# A minibinder against Alysiella filiformis [ribosomal protein bS18]-alanine N-acetyltransferase

Target sequence: MLHIRPATAHDLPSLAHIDQYNNPHPWQIAQFSGSLQSPHTHIWLGETQGEICTFIVWQTLFNETELHLIATAPNHRQQGFASQLINTMLAANPNNRFFLEVRQSNLAAQKLYAKHGFHIIAQRNNYYGNEHAIIMEKSC

Starting binder, 79 residues: STPEEFLAELRARLKALNESLVAILKHMEVFVDEDGEFRILLKGGVTPQQVQKKLERSIPDDDDAEEMFQFLKDRMVDQ

Predicted complex (target, then binder):
């Protein structure tokens, strides 16, 4: 059973720890803290058996929602937790268009987003240094 | 002209480029400075970079997006 709630400042070290396994350039606590303090950015997390195991960061502005970061701890992957957090973001923003950027090589994430109704709309060359970004959108 | 007329003209320009851009106006206040120039205050913690990204996403022509952003940026004030 995944319990989903907004993050607080006390949670940020756990989120940074999880992100180390998700991202070649992991967010540091200061980046999470900056996002937590932003009036347009939202951080939610999922807990199971008292352990924080997954989180999502999104920004809602100009009638659009942008997924900034999503991660699940390696030992909790493939249990539908990322999908539950995506559904939380979608439900929190019911009339918005949604956007995200994802590495071209990250086919698993692209497949996950496609399952939730996202589709590819563009490519940004070398957005991740030497790798292209795929831009995906979900219309409301 | 007045701040209201400036906003009306800006709304028309944004709408002509992409109707979704009018959402930016909710986060702007327009006023006239001591030199008689129109200035834009971004409200609610909105940053110029967030405005820029919305313009780039919504305006297909890169030069048109850059031109609109520069028009706004030149008039923006620090909070």
């Amino acid at each position: 059973m995944l319990h989903i709630r907004p993050a607080t400042a006390h949670d940020l070290p756990s989120l940074a720890h999880i992100d180390q396994y998700n991202n070649p350039h992991p967010w540091q606590i200061a980046q999470f803290s900056g996002s937590l303090q932003s009036p347009h950015t939202h951080i939610w997390l999922g807990e199971t058996q008292g352990e924080i195991c997954t989180f999502i960061v999104w920004q809602t502005l100009f009638n659009e929602t942008e997924l900034h970061l999503i991660a699940t701890a390696p030992n909790h992957r493939q249990q539908g937790f990322a999908s539950q957090l995506i559904n939380t973001m979608l439900a929190a923003n019911p009339n918005n268009r949604f956007f995200l950027e994802v590495r071209q090589s990250n086919l698993a994430a692209q497949k996950l987003y496609a399952k939730h109704g996202f589709h590819i709309i563009a490519q940004r060359n070398n957005y991740y240094g030497n790798e292209h970004a795929i831009i995906m959108e979900k219309s409301c | 002209s007045t701040p209201e007329e400036f906003l009306a003209e800006l709304r028309a320009r944004l709408k002509a480029l992409n109707e979704s851009l009018v959402a930016i106006l909710k986060h702007m206040e327009v006023f006239v400075d001591e030199d008689g120039e129109f200035r834009i205050l971004l409200k609610g913690g909105v940053t110029p970079q967030q405005v820029q990204k919305k313009l780039e996403r919504s305006i297909p022509d890169d030069d048109d997006a850059e031109e609109m952003f520069q028009f706004l940026k030149d008039r923006m004030v620090d909070q």

## The site

The site on this acetyltransferase had a hydrophobic part and an acidic part. In the first, the target's Phe62 sat on a loop, next to Leu61 on a strand. The binder's Ala23, Ile24 and His27, all in helix 2, gathered against Phe62, and its Gln50 in helix 3 lay against Leu61. A binder loop added Val46, which touched the target's His40, Leu61 and Phe62, and Gly44, which made a backbone hydrogen bond to His40.

In the acidic part, binder helix 3 formed salt bridges with target glutamates: Lys53 with Glu66 and Glu101, Lys54 with Glu64, and Arg57 with Glu64 and Glu66.

Nothing was measured in a lab; structures and outcomes alike were computed. Each design was made from the incumbent, the best design up to that point, and compared with it. All swaps were in the binder.

## Strand 1, the binder loop and the helix 3 lysines

Incorporating V32K was predicted to leave affinity about where it was. Position 32 lay in the binder's first strand, and neither valine nor lysine made lasting contact with the target, so the added charge apparently had no partner there. The starting design remained the incumbent.

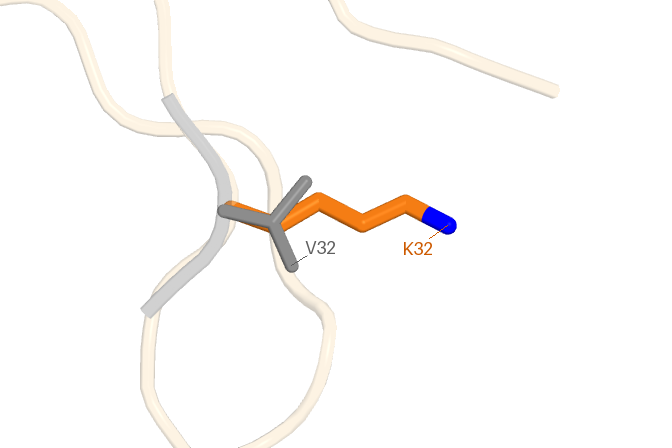
V32K, with the old side chain in gray and the new in orange; target residues are blue in close-ups, but none is near enough to be drawn here. Only one of the repeated predictions is pictured each time, with dashes for its possible hydrogen bonds; the text follows the consensus of the predictions, so the two can differ.

The short version for K53A with K54F: predicted binding was far worse. Lys53 had paired with the target's Glu66 and Glu101, while Lys54 had paired with Glu64 and leaned on Phe62. The variant could not be placed on the target with confidence. Removing two positive charges opposite the glutamates was a likely cause, though the share of each swap was unknown.

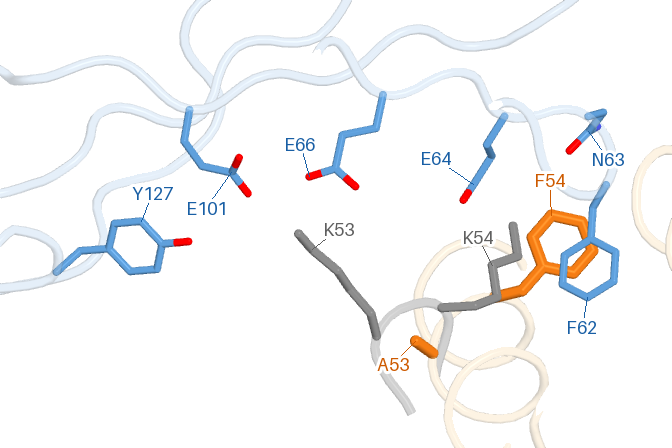
K53A and K54F with the target's Phe62, Asn63, Glu64, Glu66, Glu101 and Tyr127.

In the modelled complex, the G44N variant bound about as favorably as the incumbent. Asparagine at this loop position kept the hydrogen bond that glycine had made to the target's His40. That bond came from the backbone, which probably explained why adding this side chain mattered little. The swap was not kept.

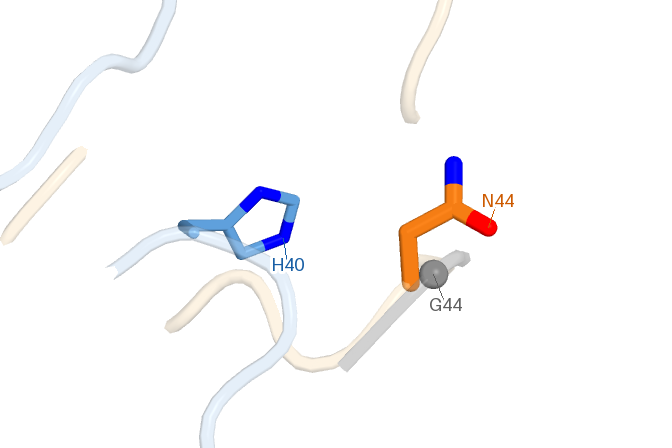
G44N beside the target's His40.

## Helices 2 and 3 across the site

Q50D with R57K was flagged for a large drop in predicted affinity. In helix 3, Gln50 had rested on the target's Leu61, and Arg57 had bridged Glu64 and Glu66 while lying against Phe99. No reliable binding arrangement emerged for the variant. Lysine keeps the charge but lacks arginine's broad guanidinium group, and aspartate is a short, charged neighbor for a leucine, so either swap could have hurt.

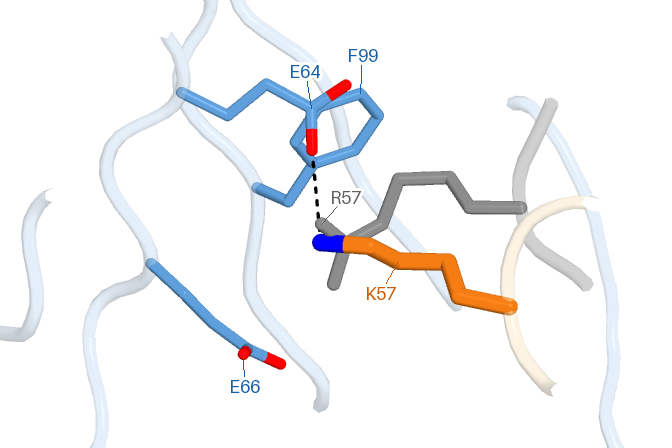
R57K with the target's Glu64, Glu66 and Phe99.

H27V with R57Y made for a looser binder than the incumbent, according to the prediction. His27 had touched the target's Phe62, and Arg57 had held Glu64 and Glu66. The variant's position on the target was too uncertain to read new contacts. Tyrosine cannot replace those salt bridges and valine has less reach than histidine, both plausible reasons for the decline.

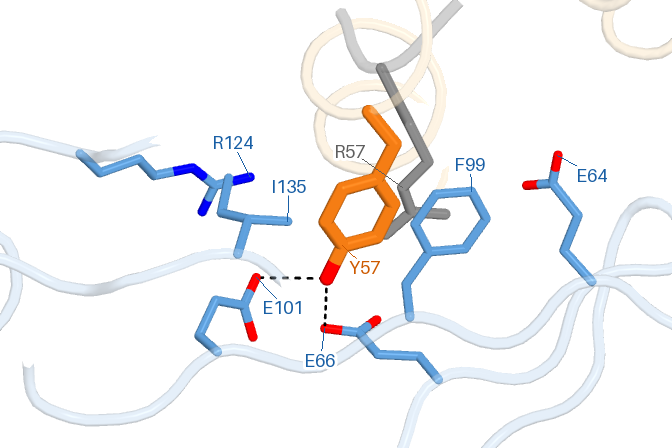
R57Y among the target's Glu64, Glu66, Phe99, Glu101, Arg124 and Ile135.

Incorporating V51N and K53Y was expected to reduce affinity sharply. Val51 in helix 3 had only grazed the target's Phe62, whereas Lys53 had been paired with Glu66 and Glu101. No trustworthy complex resulted. This was another poor design lacking Lys53, which suggested that its charge mattered, although a polar asparagine near the phenyl ring may also have been costly.

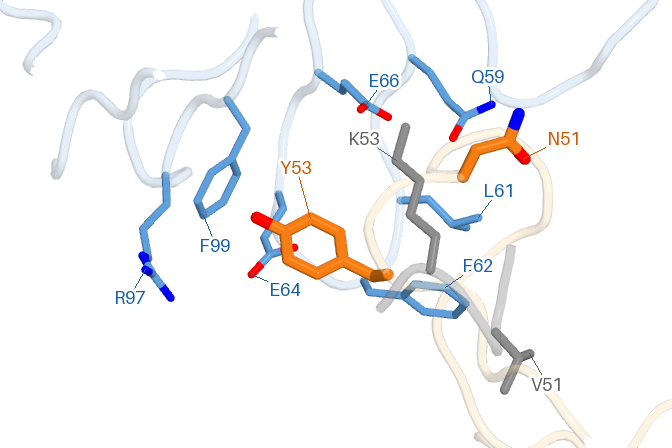
V51N and K53Y laid onto the earlier design's pose, with target residues including Leu61, Phe62, Glu64 and Glu66.

## Around Leu61 and Phe62

In short, H27Y with Q50V gave much worse predicted binding. The binder's His27 had met the target's Phe62 and its Gln50 had met Leu61, but the variant had no dependable placement. Valine is hydrophobic, yet it is shorter than glutamine and less at home in a helix, while tyrosine needs more room than histidine. This design alone could not show which change was responsible.

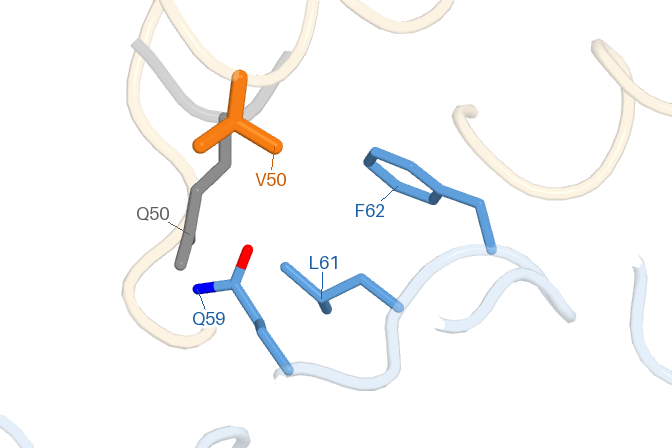
Q50V with the target's Gln59, Leu61 and Phe62.

In the computed complex, the A23V variant bound more favorably than the incumbent. Both residues at this helix 2 position touched the target's Phe62, and valine's extra methyl groups probably filled the space beside the ring more fully. Other binder contacts shifted too: Val51 now packed against Phe62, Val46 no longer did, and Arg57 settled against the target's Glu66. A23V was carried forward in the new incumbent.

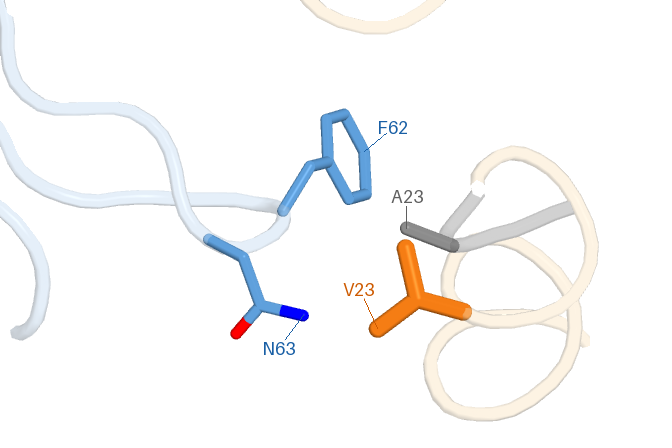
A23V beside the target's Phe62 and Asn63.

Q50M with R57F was flagged as far lower in predicted affinity. In the new incumbent, Gln50 hydrogen-bonded to the target's Gln59 as well as touching Leu61. Arg57 bridged Glu64 and Glu66, lay against Glu66 and Phe99, and made a backbone hydrogen bond to the target's Arg97. Where the variant sat was unclear. Both replacements could offer hydrophobic surface, but that presumably did not make up for the polar groups removed.

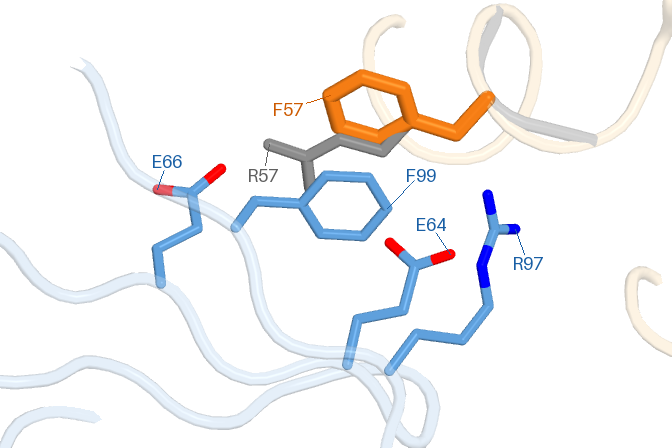
R57F laid onto the earlier design's pose, with the target's Glu64, Glu66, Arg97 and Phe99.

I24M with H27Y was predicted to make a tighter binder than the incumbent. The partners of these helix 2 positions stayed the same: residue 24 touched the target's Phe62, and residue 27 touched both Leu61 and Phe62, as His27 had by this stage. Flexible methionine and a larger aromatic ring may have fitted that surface more closely, though neither could be credited alone. Both were carried forward. H27Y had also been in the poor design with Q50V, so that earlier loss likely reflected Val50 or the different neighbors of Tyr27.

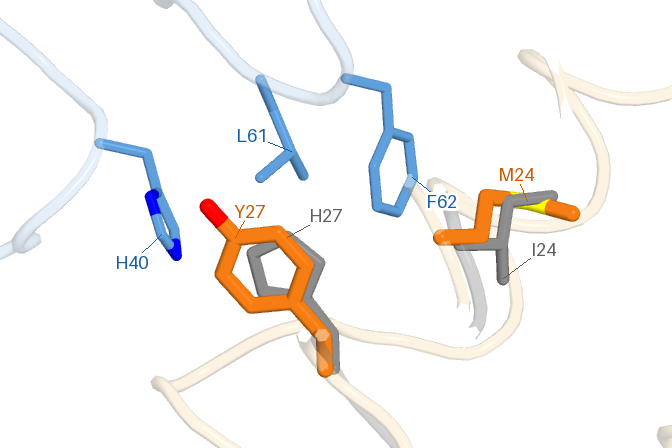
I24M and H27Y with the target's His40, Leu61 and Phe62.

## Binder position 54, between Phe62 and Glu64

Incorporating M24F and K54A cut predicted affinity by a wide margin. Phe24 still touched the target's Phe62, as methionine had. Ala54 also kept contact with that ring, but it lost the lysine's hydrogen bond to the Phe62 backbone, along with its salt bridge and packing with Glu64. Those losses offered the readiest explanation, though a rigid phenylalanine at 24 may have contributed.

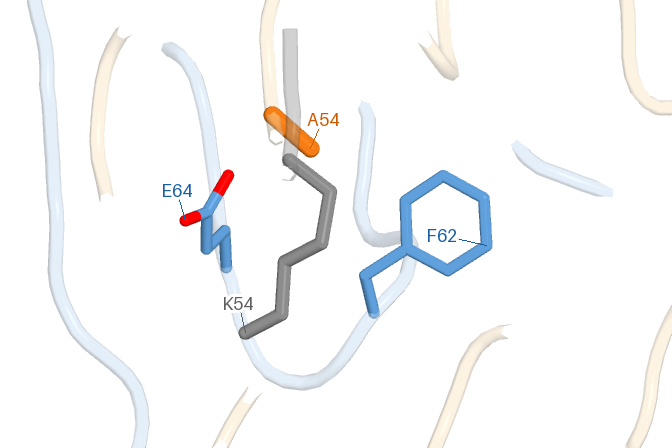
K54A with the target's Phe62 and Glu64.

The brief verdict on Q50W with K54Y was far worse expected binding. Trp50 kept a hydrogen bond to the target's Gln59 and lay against Gln59 and Leu61. Tyr54 still touched Phe62 and Glu64, but without the salt bridge or the bond to the Phe62 backbone, and the binder's Arg57 stopped packing against Glu66. As with alanine, contact alone seemed a poor substitute for the lysine's polar bonds, although the bulky tryptophan could not be ruled out.

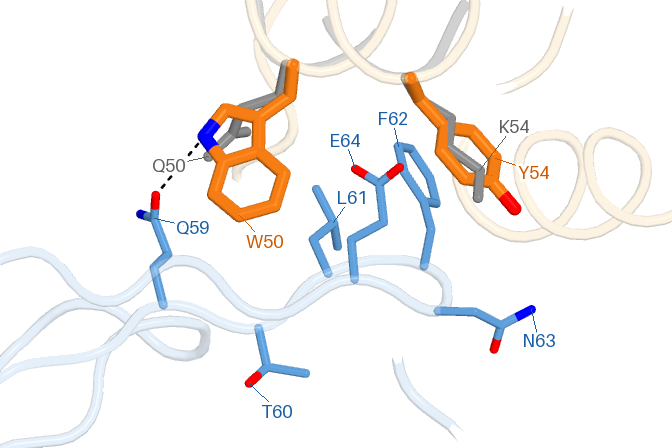
Q50W and K54Y along the target's stretch from Gln59 to Glu64.

## The loop facing His40 and the helices around Phe62

When modelled with the target, the variant carrying A8E and G44D bound more favorably than the incumbent. Position 8 in helix 1 had no persistent target contact before or after, and Asp44 made the same backbone hydrogen bond to the target's His40 as glycine. The contacts did not explain the gain. Both swaps added negative charge, so a longer-range electrostatic effect was possible. Both joined the incumbent.

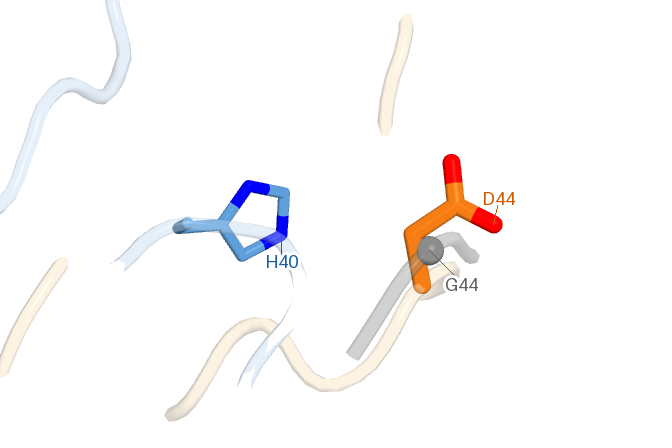
G44D beside the target's His40.

For M24A with S58I, the affinity prediction pointed steeply down. Met24 had rested on the target's Phe62, while Ser58 in helix 3 had only brushed Glu64 and Arg97. The variant found no convincing position on the target. Alanine may have left a gap beside the ring, and isoleucine would have brought hydrophobic bulk close to charged residues.

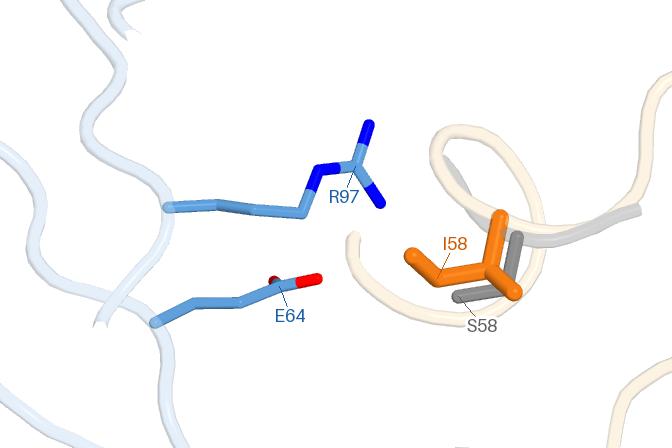
S58I laid onto the earlier design's pose, with the target's Glu64 and Arg97.

V23S with D44R yielded a much looser binder than the incumbent in the prediction. Val23 had packed against the target's Phe62, whereas the small, polar serine only skimmed Phe62 and Asn63. Arg44 retained the backbone bond to His40. Weaker packing at 23 fitted the earlier gain from A23V alone, but the charge reversal at 44 could also have played a part.

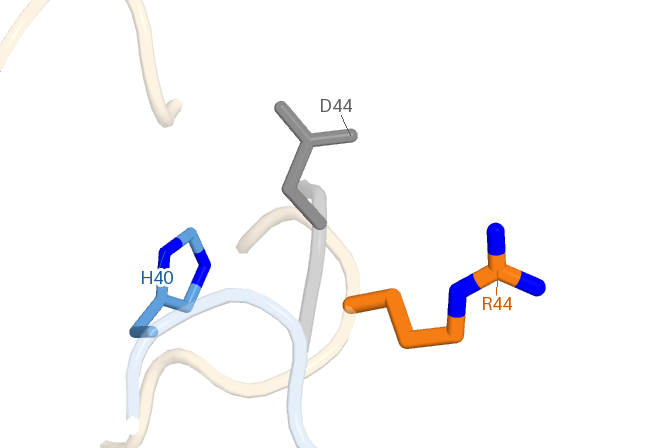
D44R beside the target's His40.

Incorporating Y27V and V46L was predicted to lower affinity greatly. Tyr27 had spanned the target's Leu61 and Phe62, and Val46 in the binder loop had touched Leu61. The new complex was too uncertain to assign contacts. Valine at 27 may have been too short to cover both residues, and leucine at 46 may have crowded the loop.

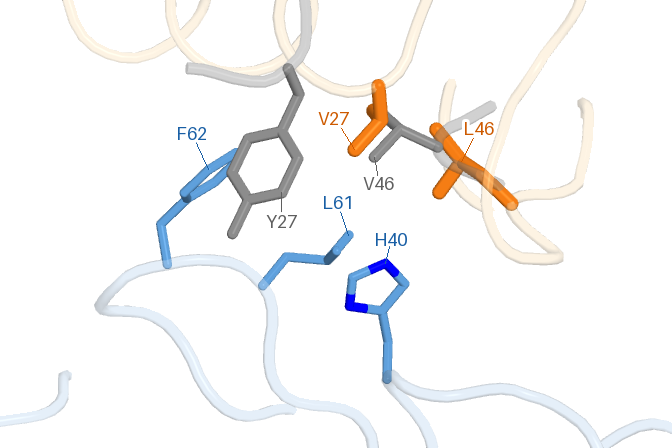
Y27V and V46L with the target's His40, Leu61 and Phe62.

The short version for Y27R: worse predicted binding. Arginine still lay against the target's Phe62 but lost tyrosine's contact with Leu61. Because this swap came alone, the decline could be traced to position 27, where an uncharged aromatic ring seemed to suit the hydrophobic pair better than a flexible, charged chain. The incumbent stood.

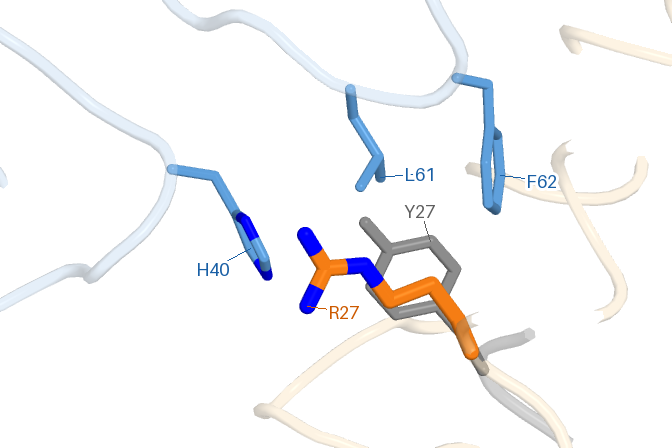
Y27R with the target's His40, Leu61 and Phe62.

## The whole interface

The best design overall carried A8E, A23V, I24M, H27Y and G44D. It was predicted to bind far better than the starting design, and its interface was modelled with confidence.

Final binder: STPEEFLEELRARLKALNESLVVMLKYMEVFVDEDGEFRILLKDGVTPQQVQKKLERSIPDDDDAEEMFQFLKDRMVDQ

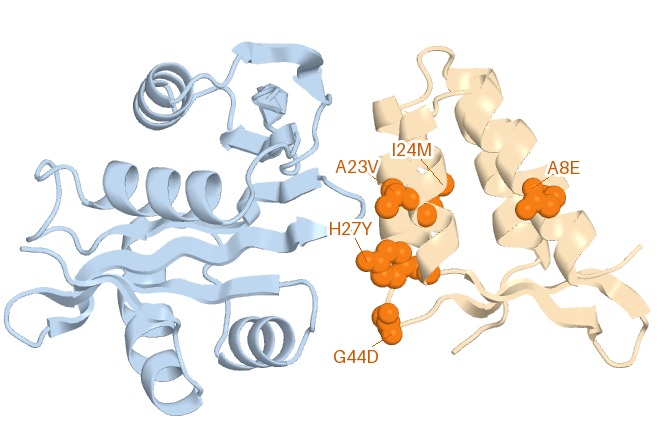
The whole final complex, with the target in pale blue, the binder in pale orange and the side chains that differ from the start as orange spheres.

The predictions favored a binder that surrounded the target's Phe62 with close-fitting hydrophobic side chains: Val23, Met24 and Tyr27 from helix 2, and Val51 from helix 3. The binder's Tyr27, Val46 and Gln50 covered the neighboring Leu61, with Gln50 also hydrogen-bonding to the target's Gln59. The clearest evidence came from single swaps, which favored valine over alanine at 23 and tyrosine over arginine at 27.

Opposite the target's Glu64 and Glu66, the predictions favored keeping the long, positive side chains of Lys53, Lys54 and Arg57. Every design that replaced one of these, or Gln50, fared worse, even one with lysine at 57, although each carried two swaps. Binder position 44 held the target's His40 through its backbone with every residue tried, and aspartate was favored there only as part of a pair with Glu8.

The changes to avoid, on these predictions, were trading the helix 3 salt bridges for aromatic or small neutral side chains, and putting smaller or more polar residues at binder positions 23, 24 and 27 around the target's Phe62.